# Side-chain swaps in an antibody Fv against a CpXC domain protein

The target was a CpXC domain-containing protein from Methanosarcina.

Target sequence: MNNTKSCEVRCTKCRNWFSSQLLQFEDEESFLHSIMYKNREPCPYCNAVVTYDKEIMRFVEKDGTGKVVKETRYLYDF

Starting Fv, numbered sequentially along each chain: VH: QVQLVESGGGVVQPGRSLRLSCAASGFTFSNYAMHWVRQAPGKGLEWVAVMSFNGRLSDYVDSVKGRFTISRDNSKNTLYLQMNRLRAEDTAVYYCARTHGAKAPPDVKVINTGLAVWGQGTTVTVSS VL: DIQMTQSPSSLSASVGDRVTITCRASQGISNLLGWYQQKPGKAPKRLIYAASNLESGVPSRFSGSGSGTEFTLTISSVQPEDFVTYYCLQEYQLPLTFGGGTKVEIK

Predicted starting complex, target first:
Amino acid sequence: MNNTKSCEVRCTKCRNWFSSQLLQFEDEESFLHSIMYKNREPCPYCNAVVTYDKEIMRFVEKDGTGKVVKETRYLYDF
Amino acid sequence: QVQLVESGGGVVQPGRSLRLSCAASGFTFSNYAMHWVRQAPGKGLEWVAVMSFNGRLSDYVDSVKGRFTISRDNSKNTLYLQMNRLRAEDTAVYYCARTHGAKAPPDVKVINTGLAVWGQGTTVTVSS
Amino acid sequence: DIQMTQSPSSLSASVGDRVTITCRASQGISNLLGWYQQKPGKAPKRLIYAASNLESGVPSRFSGSGSGTEFTLTISSVQPEDFVTYYCLQEYQLPLTFGGGTKVEIK
């Protein structure tokens, strides 16, 4: 089974990660090289409308069981 | 093969207008943000403007705000730069550029960066 | 706006020398810095993205490092085709801003 790649958002209410229905990046580079303007999606678990940018997103690779085997987040280093 | 070809440059007097075009081929144009970058003779690179994949978001370097308008026609795979009230300091080679590996999500507020693919440029000369 | 200070503005080297070029950002930009090469009369070409990732087809003598505010491009053994101009670009926020460039000249 090939691993799957997806962009996920962390719900600000229930704290679950959910797959974005609005944002699909081909790879880690595309995710890292993006500038976002507050997008909004409903969380599928609690129905809260999440307003987000890269700080609460991740680009993930999952195995056939759904386990995260690679995670990329926007790196803030001041 | 991914290709960007700029056109529309020329010699014009200050105060006049030009419209630059960037014809894209070899990729799904409507999935990518596009940028303009310029280079004055003997000088470094300067980022000029960006247009989001769907045409809804744009931004500019301060020196061209109010004078330049970036636009795109996704049905023609073409990016444009309308340059009004041209000044001598706008004299430059103008490049269009596309992000590398980008696949812009439909109908979202995102601008991709990373200037992976460049055209060969078109020259604009503003002199009296 | 984020200012990028690139140094040196020029340098002289002999073939085989190790060459180091530095960019400093006026604020933290994570690792969102690209390195670009420009040969005379040609469009720029990206060498490195996200500070340290080598673009496909770029020789392994090129490497990048850094995060936050200080970034370095290194050419481990400069070759005749490398005597050209290099730019960094911060890609963290708009407006995107280039460093002032470094011309690498043959000694």

Every structure here was generated by a model, and every effect on binding was predicted from those structures rather than measured.

## Variant 1: VH V108S and I111F

Both swaps fell in CDR-H3, where VH V108 rested against target L22 and L23. VH I111 lay against target Y37 and shared a backbone hydrogen bond with target I35.

The pair was computed to be unfavorable, and the starting Fv remained the parent sequence. The variant could not be placed reliably on the target, so its contacts were unknown. Serine may have been too small and polar for the two leucines, or phenylalanine too bulky for its site.

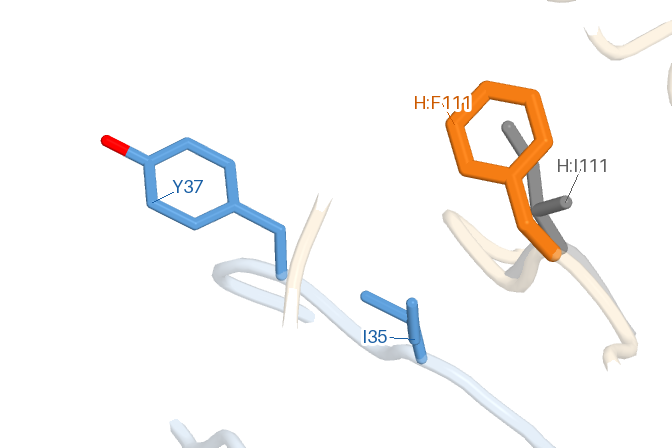
VH I111F is shown beside target I35 and Y37, with the old side chain in gray, the new one in orange and target residues in blue. Here and below, any dashes link polar atoms that lie close in one sampled model; the description keeps to bonds found in a majority of the models.

## Variant 2: VH N112P and VL L94D

VH N112, in CDR-H3, hydrogen-bonded to the backbone of target S30 and H33. VL L94, in CDR-L3, made a nonpolar contact with target I35.

This variant was computed to be unfavorable, with no dependable binding geometry. Proline could have distorted a stretch that paired with the target backbone, while aspartate would have put a charge against a hydrophobic side chain.

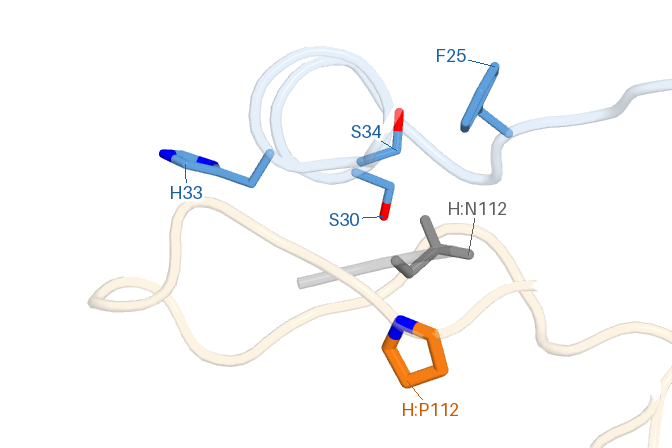
VH N112P is shown with target F25, S30, H33 and S34.

## Variant 3: VH V108I and I111F

VH V108, next to target L22 and L23, became isoleucine this time. Phenylalanine again replaced VH I111 beside target I35 and Y37.

The computed effect was unfavorable, and the complex was again uncertain. Keeping VH 108 hydrophobic did not rescue the pair. That cast suspicion on the shared phenylalanine, although it was never tested alone.

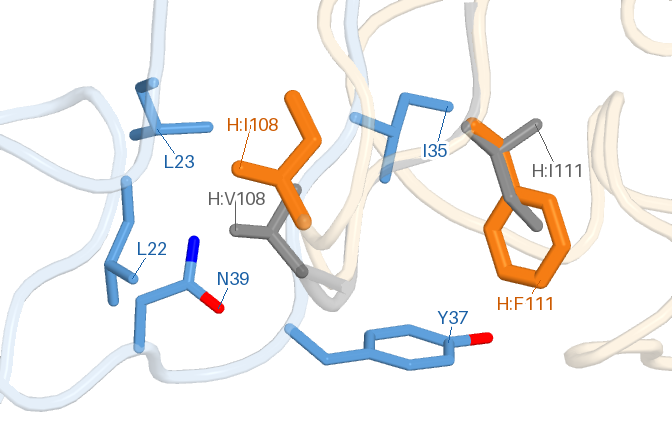
VH I111F and V108I are shown with target L22, L23, I35, Y37 and N39.

## Variant 4: VH G114P and VL Y92F

VH G114, in CDR-H3, only grazed target H33. VL Y92, in CDR-L3, leaned on target Y74 and Y76.

Together the swaps were computed to be unfavorable, and no trustworthy arrangement emerged. Phenylalanine removed just a hydroxyl, whereas proline sharply restricted a flexible backbone, making it the more plausible cause.

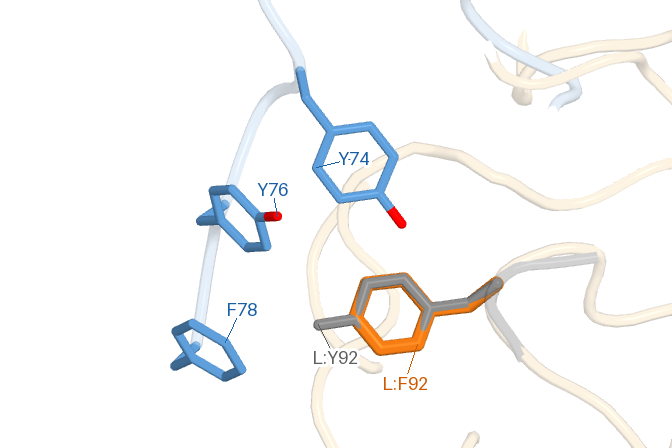
VL Y92F, overlaid on the parent's pose, is shown with target Y74, Y76 and F78.

## Variant 5: VH G101T and VL A50N

The backbone of VH G101, in CDR-H3, hydrogen-bonded to target S30. VL A50, in CDR-L2, had only marginal contact with target H33.

The variant was computed to be unfavorable, and its position on the target was unresolved. Both swaps enlarged very small residues, so crowding near the target helix was one possible reason.

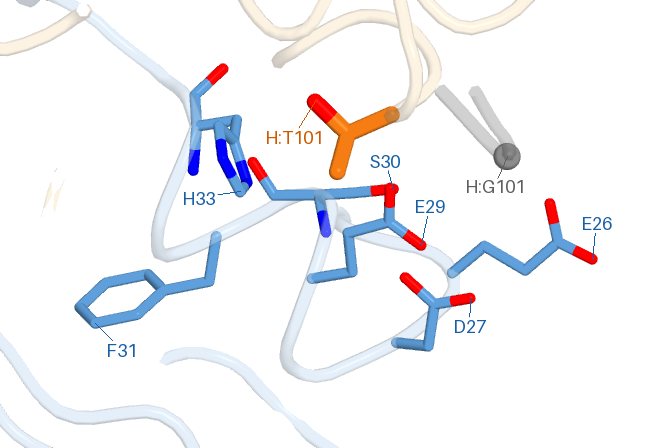
VH G101T, overlaid on the parent's pose, is shown with target E26, D27, E29, S30, F31 and H33.

## Variant 6: VH N112G and VL E91V

These swaps removed two polar side chains. VH N112 bonded to the backbone of target S30 and H33, while VL E91, in CDR-L3, both touched and hydrogen-bonded to target H33.

The result was computed to be roughly neutral, and the parent sequence was retained. VH G112 merely brushed target H33 and S34, and VL V91 still sat against the histidine. The lost hydrogen bonds may have been worth little overall, since polar groups must give up bonds to water on entering an interface.

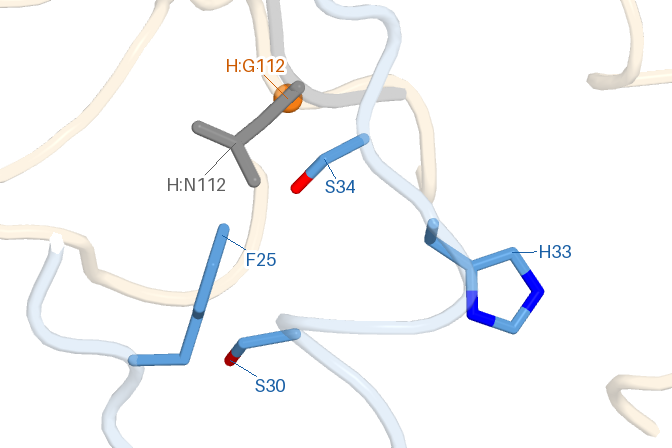
VH N112G is shown with target F25, S30, H33 and S34.

## Variant 7: VH G114N and VL Y92L

Asparagine replaced VH G114, which scarcely reached target H33. Leucine replaced VL Y92, whose ring met target Y74 and Y76.

This combination was computed to be strongly favorable and became the parent sequence. VH N114 hydrogen-bonded to target E29 and nestled against both E29 and H33, while VL L92 kept only the target Y74 contact. Elsewhere, VH N112 gained a bond to target S30, and VH K109, V110 and I111 each gave up some contact. Filling the space beside the helix with a hydrogen-bonding amide offered a likely explanation, though the leucine may also have contributed.

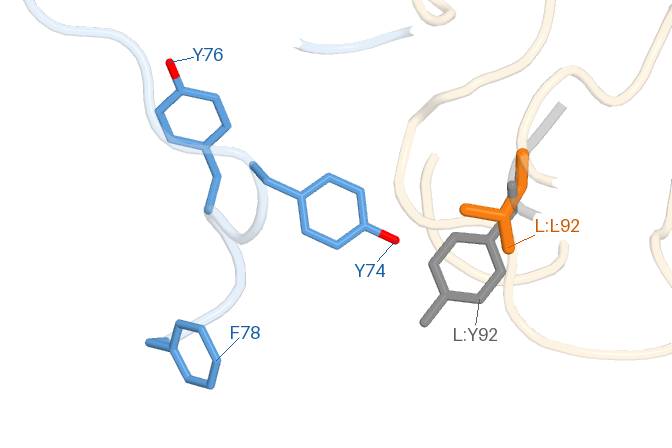
VL Y92L is shown with target Y74, Y76 and F78.

## Variant 8: VH T113V and N114I

In CDR-H3, VH T113 touched target I35 and bonded to the backbone of target H33 through both its backbone and its hydroxyl. VH N114 engaged target E29 and H33.

The double swap was computed to be strongly unfavorable, leaving no reliable model of the complex. The replacements were similar in size to the originals but could not form side-chain hydrogen bonds, suggesting that polarity mattered at one or both sites.

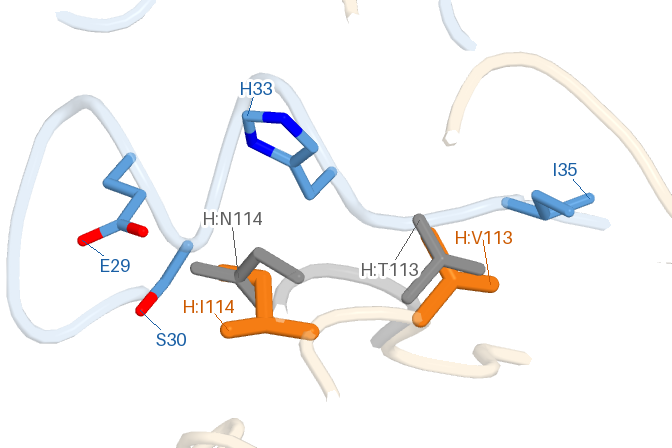
VH T113V and N114I are shown with target E29, S30, H33 and I35.

## Variant 9: VH N114R and VL S30V

Arginine took the place of VH N114, the hydrogen-bond partner of target E29. Valine replaced VL S30, a CDR-L1 residue just within reach of target Y74.

The computed outcome was strongly unfavorable. The Fv shifted: VH R114 touched target H33 but not E29, and VL V30 found no consistent partner. VH 109 to 111 regained contacts, but VH Y32 and H100 lost their bonds to target E26 and D27, respectively. Despite its complementary charge, arginine may have been too long to engage the glutamate from here.

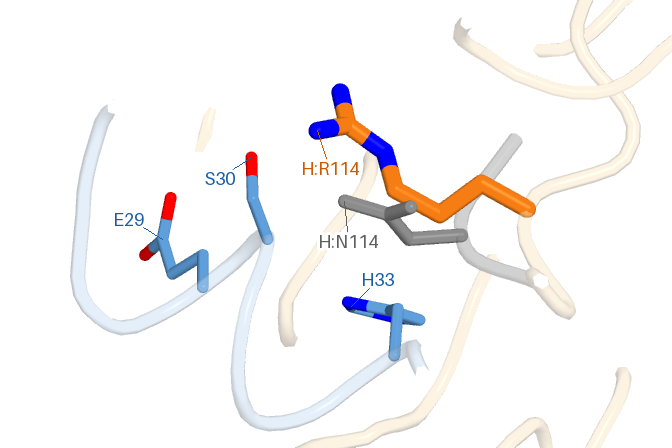
VH N114R is shown with target E29, S30 and H33.

## Variant 10: VH K109H and VL E91Q

VH K109, in CDR-H3, lay along target Y37 and paired with its backbone. VL E91 was hydrogen-bonded to target H33.

The swaps were computed to be favorable, and both entered the parent sequence. VH H109 stayed against target Y37 without the backbone bond, and VL Q91 preserved the contacts with target H33. A close approach between the like charges of VL E55 and target E29 also disappeared. Removing negative charge near an acidic surface may have helped, but the two swaps were not separated.

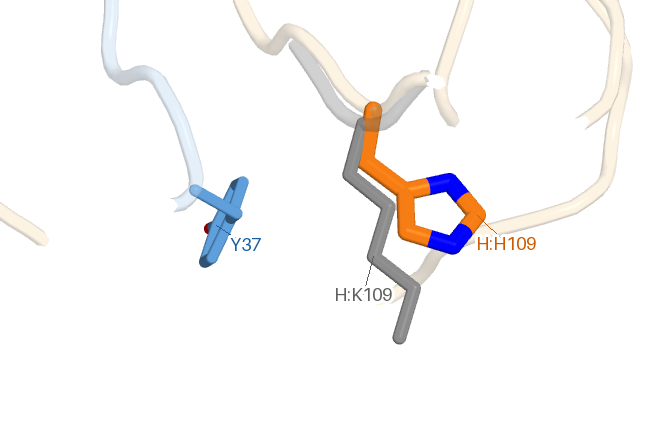
VH K109H is shown with target Y37.

## Variant 11: VL L32Q and L94S

VL L32, in CDR-L1, sat among target L32, H33 and Y74. VL L94 covered target I35.

Making both polar was computed to be strongly unfavorable. VL Q32 formed hydrogen bonds to target H33 and the backbone of target L32, but VL Q91 lost its own bond to that histidine. VL S94 hardly reached target I35. The new bonds apparently could not repay the loss of hydrophobic contact.

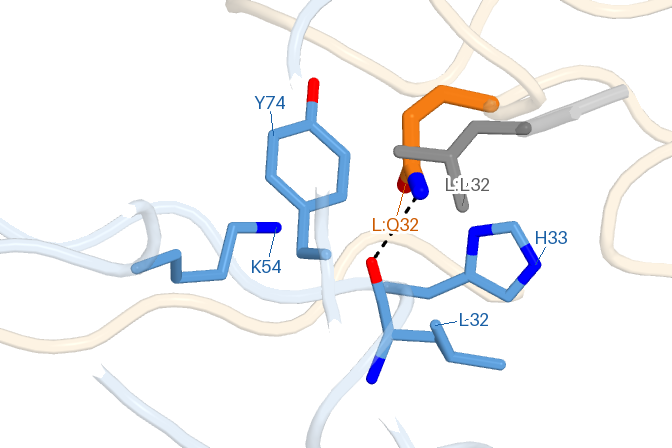
VL L32Q is shown with target L32, H33, K54 and Y74.

## Variant 12: VH G101V and VL Y49H

In the parent sequence, the backbone of VH G101 now bonded to target E26 as well as S30. The framework residue VL Y49 rested on target E29.

This variant was computed to be strongly unfavorable. VL H49 maintained the contact, but VH V101 lost the backbone bonds, and VH Y32 and H100 lost theirs to target E26 and D27. A branched side chain probably kept the loop from approaching closely.

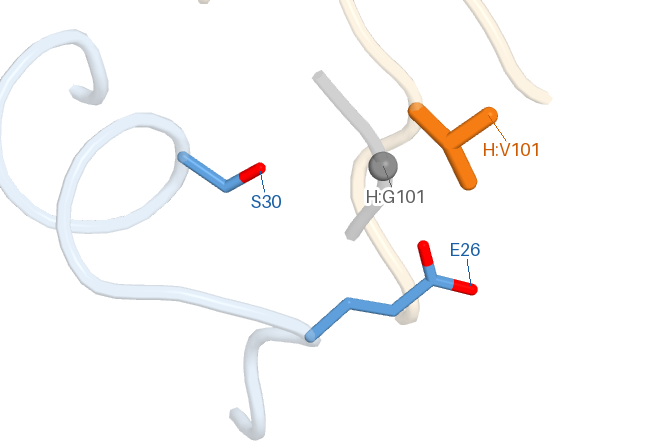
VH G101V is shown with target E26 and S30.

## Variant 13: VL L32Q and Y49K

Glutamine again replaced VL L32 beside target L32, H33 and Y74, while lysine replaced VL Y49 against target E29.

A strongly unfavorable effect was computed, even though VL K49 formed a salt bridge with target E29 and VL Q32 made its hydrogen bonds again. Packing was lost between VL 30 and 32 and target Y74, and between VL Q91 and target H33. Snug contact seemed to be worth more here than added polar bonds.

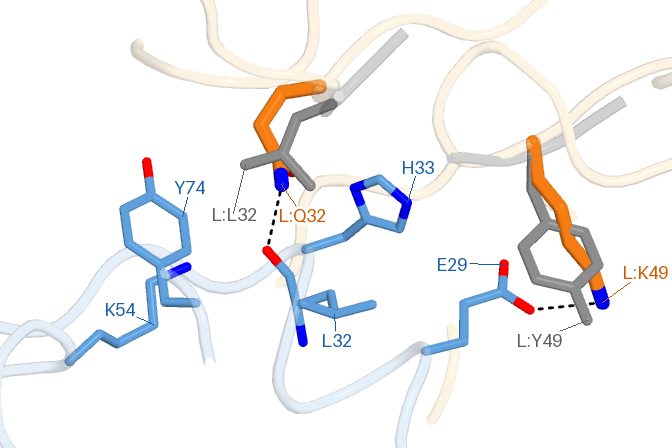
VL L32Q and Y49K are shown with target E29, L32, H33, K54 and Y74.

## Variant 14: VH G101S and VL Y49A

VH G101, bonded through its backbone to target E26 and S30, became serine. VL Y49, lying over target E29, became alanine.

The pair was computed to be strongly unfavorable. VH S101 lost the backbone bonds, VH H100 let go of target D27, and VL A49 only skimmed target E29. Even a small side chain appeared to disturb VH 101, although every swap there came with a VL change.

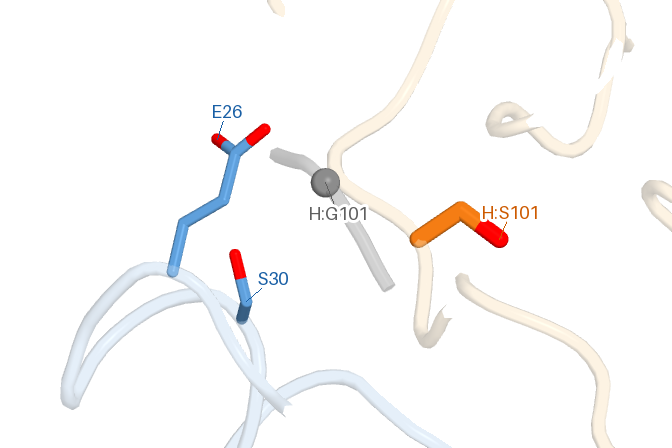
VH G101S is shown with target E26 and S30.

## Variant 15: VH A102Y and N112V

Within CDR-H3, VH A102 touched target F25, and VH N112 hydrogen-bonded to the side chain and backbone of target S30.

These swaps were computed to be favorable and were carried into the parent sequence. VH Y102 lay against target F25, and VH V112 fitted against target H33 and S34. VH H109 recovered the backbone bond to target Y37, while VH Y32 lost contact with target E26. The larger ring may have buried more surface. Valine may also have suited this extended stretch, offering packing that glycine lacked without the constraints of proline.

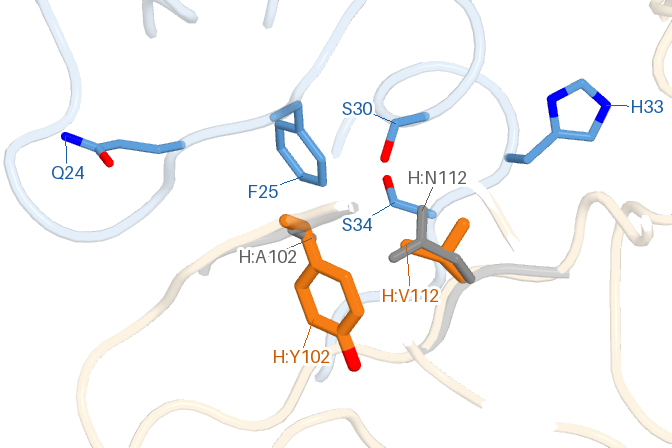
VH N112V and A102Y are shown with target Q24, F25, S30, H33 and S34.

## Variant 16: VH N114G and VL Q91E

Two starting residues were restored. Beforehand, VH N114 contacted target E29 and H33, and VL Q91 bonded to target H33.

The reversal was computed to be strongly unfavorable. VH G114 lost target E29 and little of its contact with H33 remained. VL E91 still held the histidine, but VL E55 again sat close to target E29. New hydrogen bonds from VH H100 and VL S30 apparently could not offset the missing amide and the added negative charge.

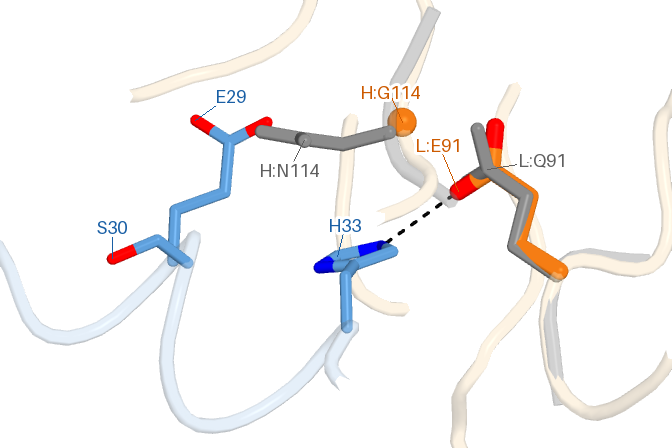
VH N114G and VL Q91E are shown with target E29, S30 and H33.

## The resulting Fv

Variant 15 was the best design, with predicted binding far more favorable than that of the starting Fv. It carried VH A102Y, K109H, N112V and G114N, together with VL E91Q and Y92L.

Final sequence: VH: QVQLVESGGGVVQPGRSLRLSCAASGFTFSNYAMHWVRQAPGKGLEWVAVMSFNGRLSDYVDSVKGRFTISRDNSKNTLYLQMNRLRAEDTAVYYCARTHGYKAPPDVHVIVTNLAVWGQGTTVTVSS VL: DIQMTQSPSSLSASVGDRVTITCRASQGISNLLGWYQQKPGKAPKRLIYAASNLESGVPSRFSGSGSGTEFTLTISSVQPEDFVTYYCLQQLQLPLTFGGGTKVEIK

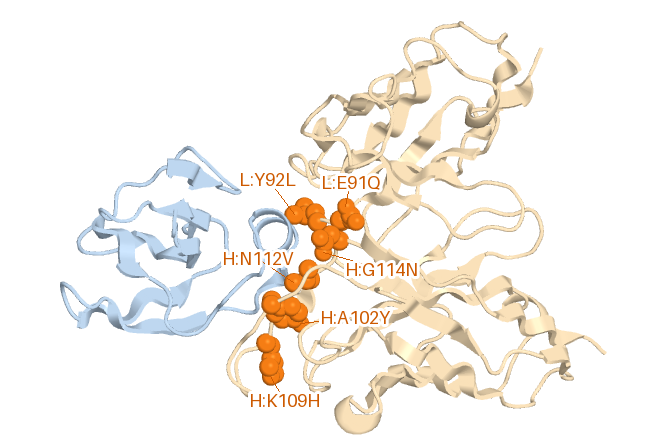
The whole final complex is shown with the target in pale blue, the Fv in pale orange and the side chains that differ from the start as orange spheres.

## What this target wanted from a binder

In the confidently modelled final interface, CDR-H3 carried most of the contacts. The backbones of VH 101, 103, 109, 111 and 113 paired with target E26, Q24, Y37, I35 and H33, respectively. Around those bonds, the predictions favored glycine at VH 101, tyrosine at 102, histidine at 109, aliphatic residues at 108, 111 and 112, threonine at 113 and asparagine at 114.

In VL, they favored leucines at 32, 92 and 94 against target L32, Y74 and I35, and a neutral amide at 91 beside target H33. Target E29 was flanked by the ring of VL Y49 and a salt bridge from VL R46.

Because swaps came in pairs, each preference remained an inference. The predictions argued against any side chain at VH 101, phenylalanine at VH 111, proline at VH 112 or 114, replacing VH N114, and trading the packing of VL L32, Y49 or L94 for extra polar bonds.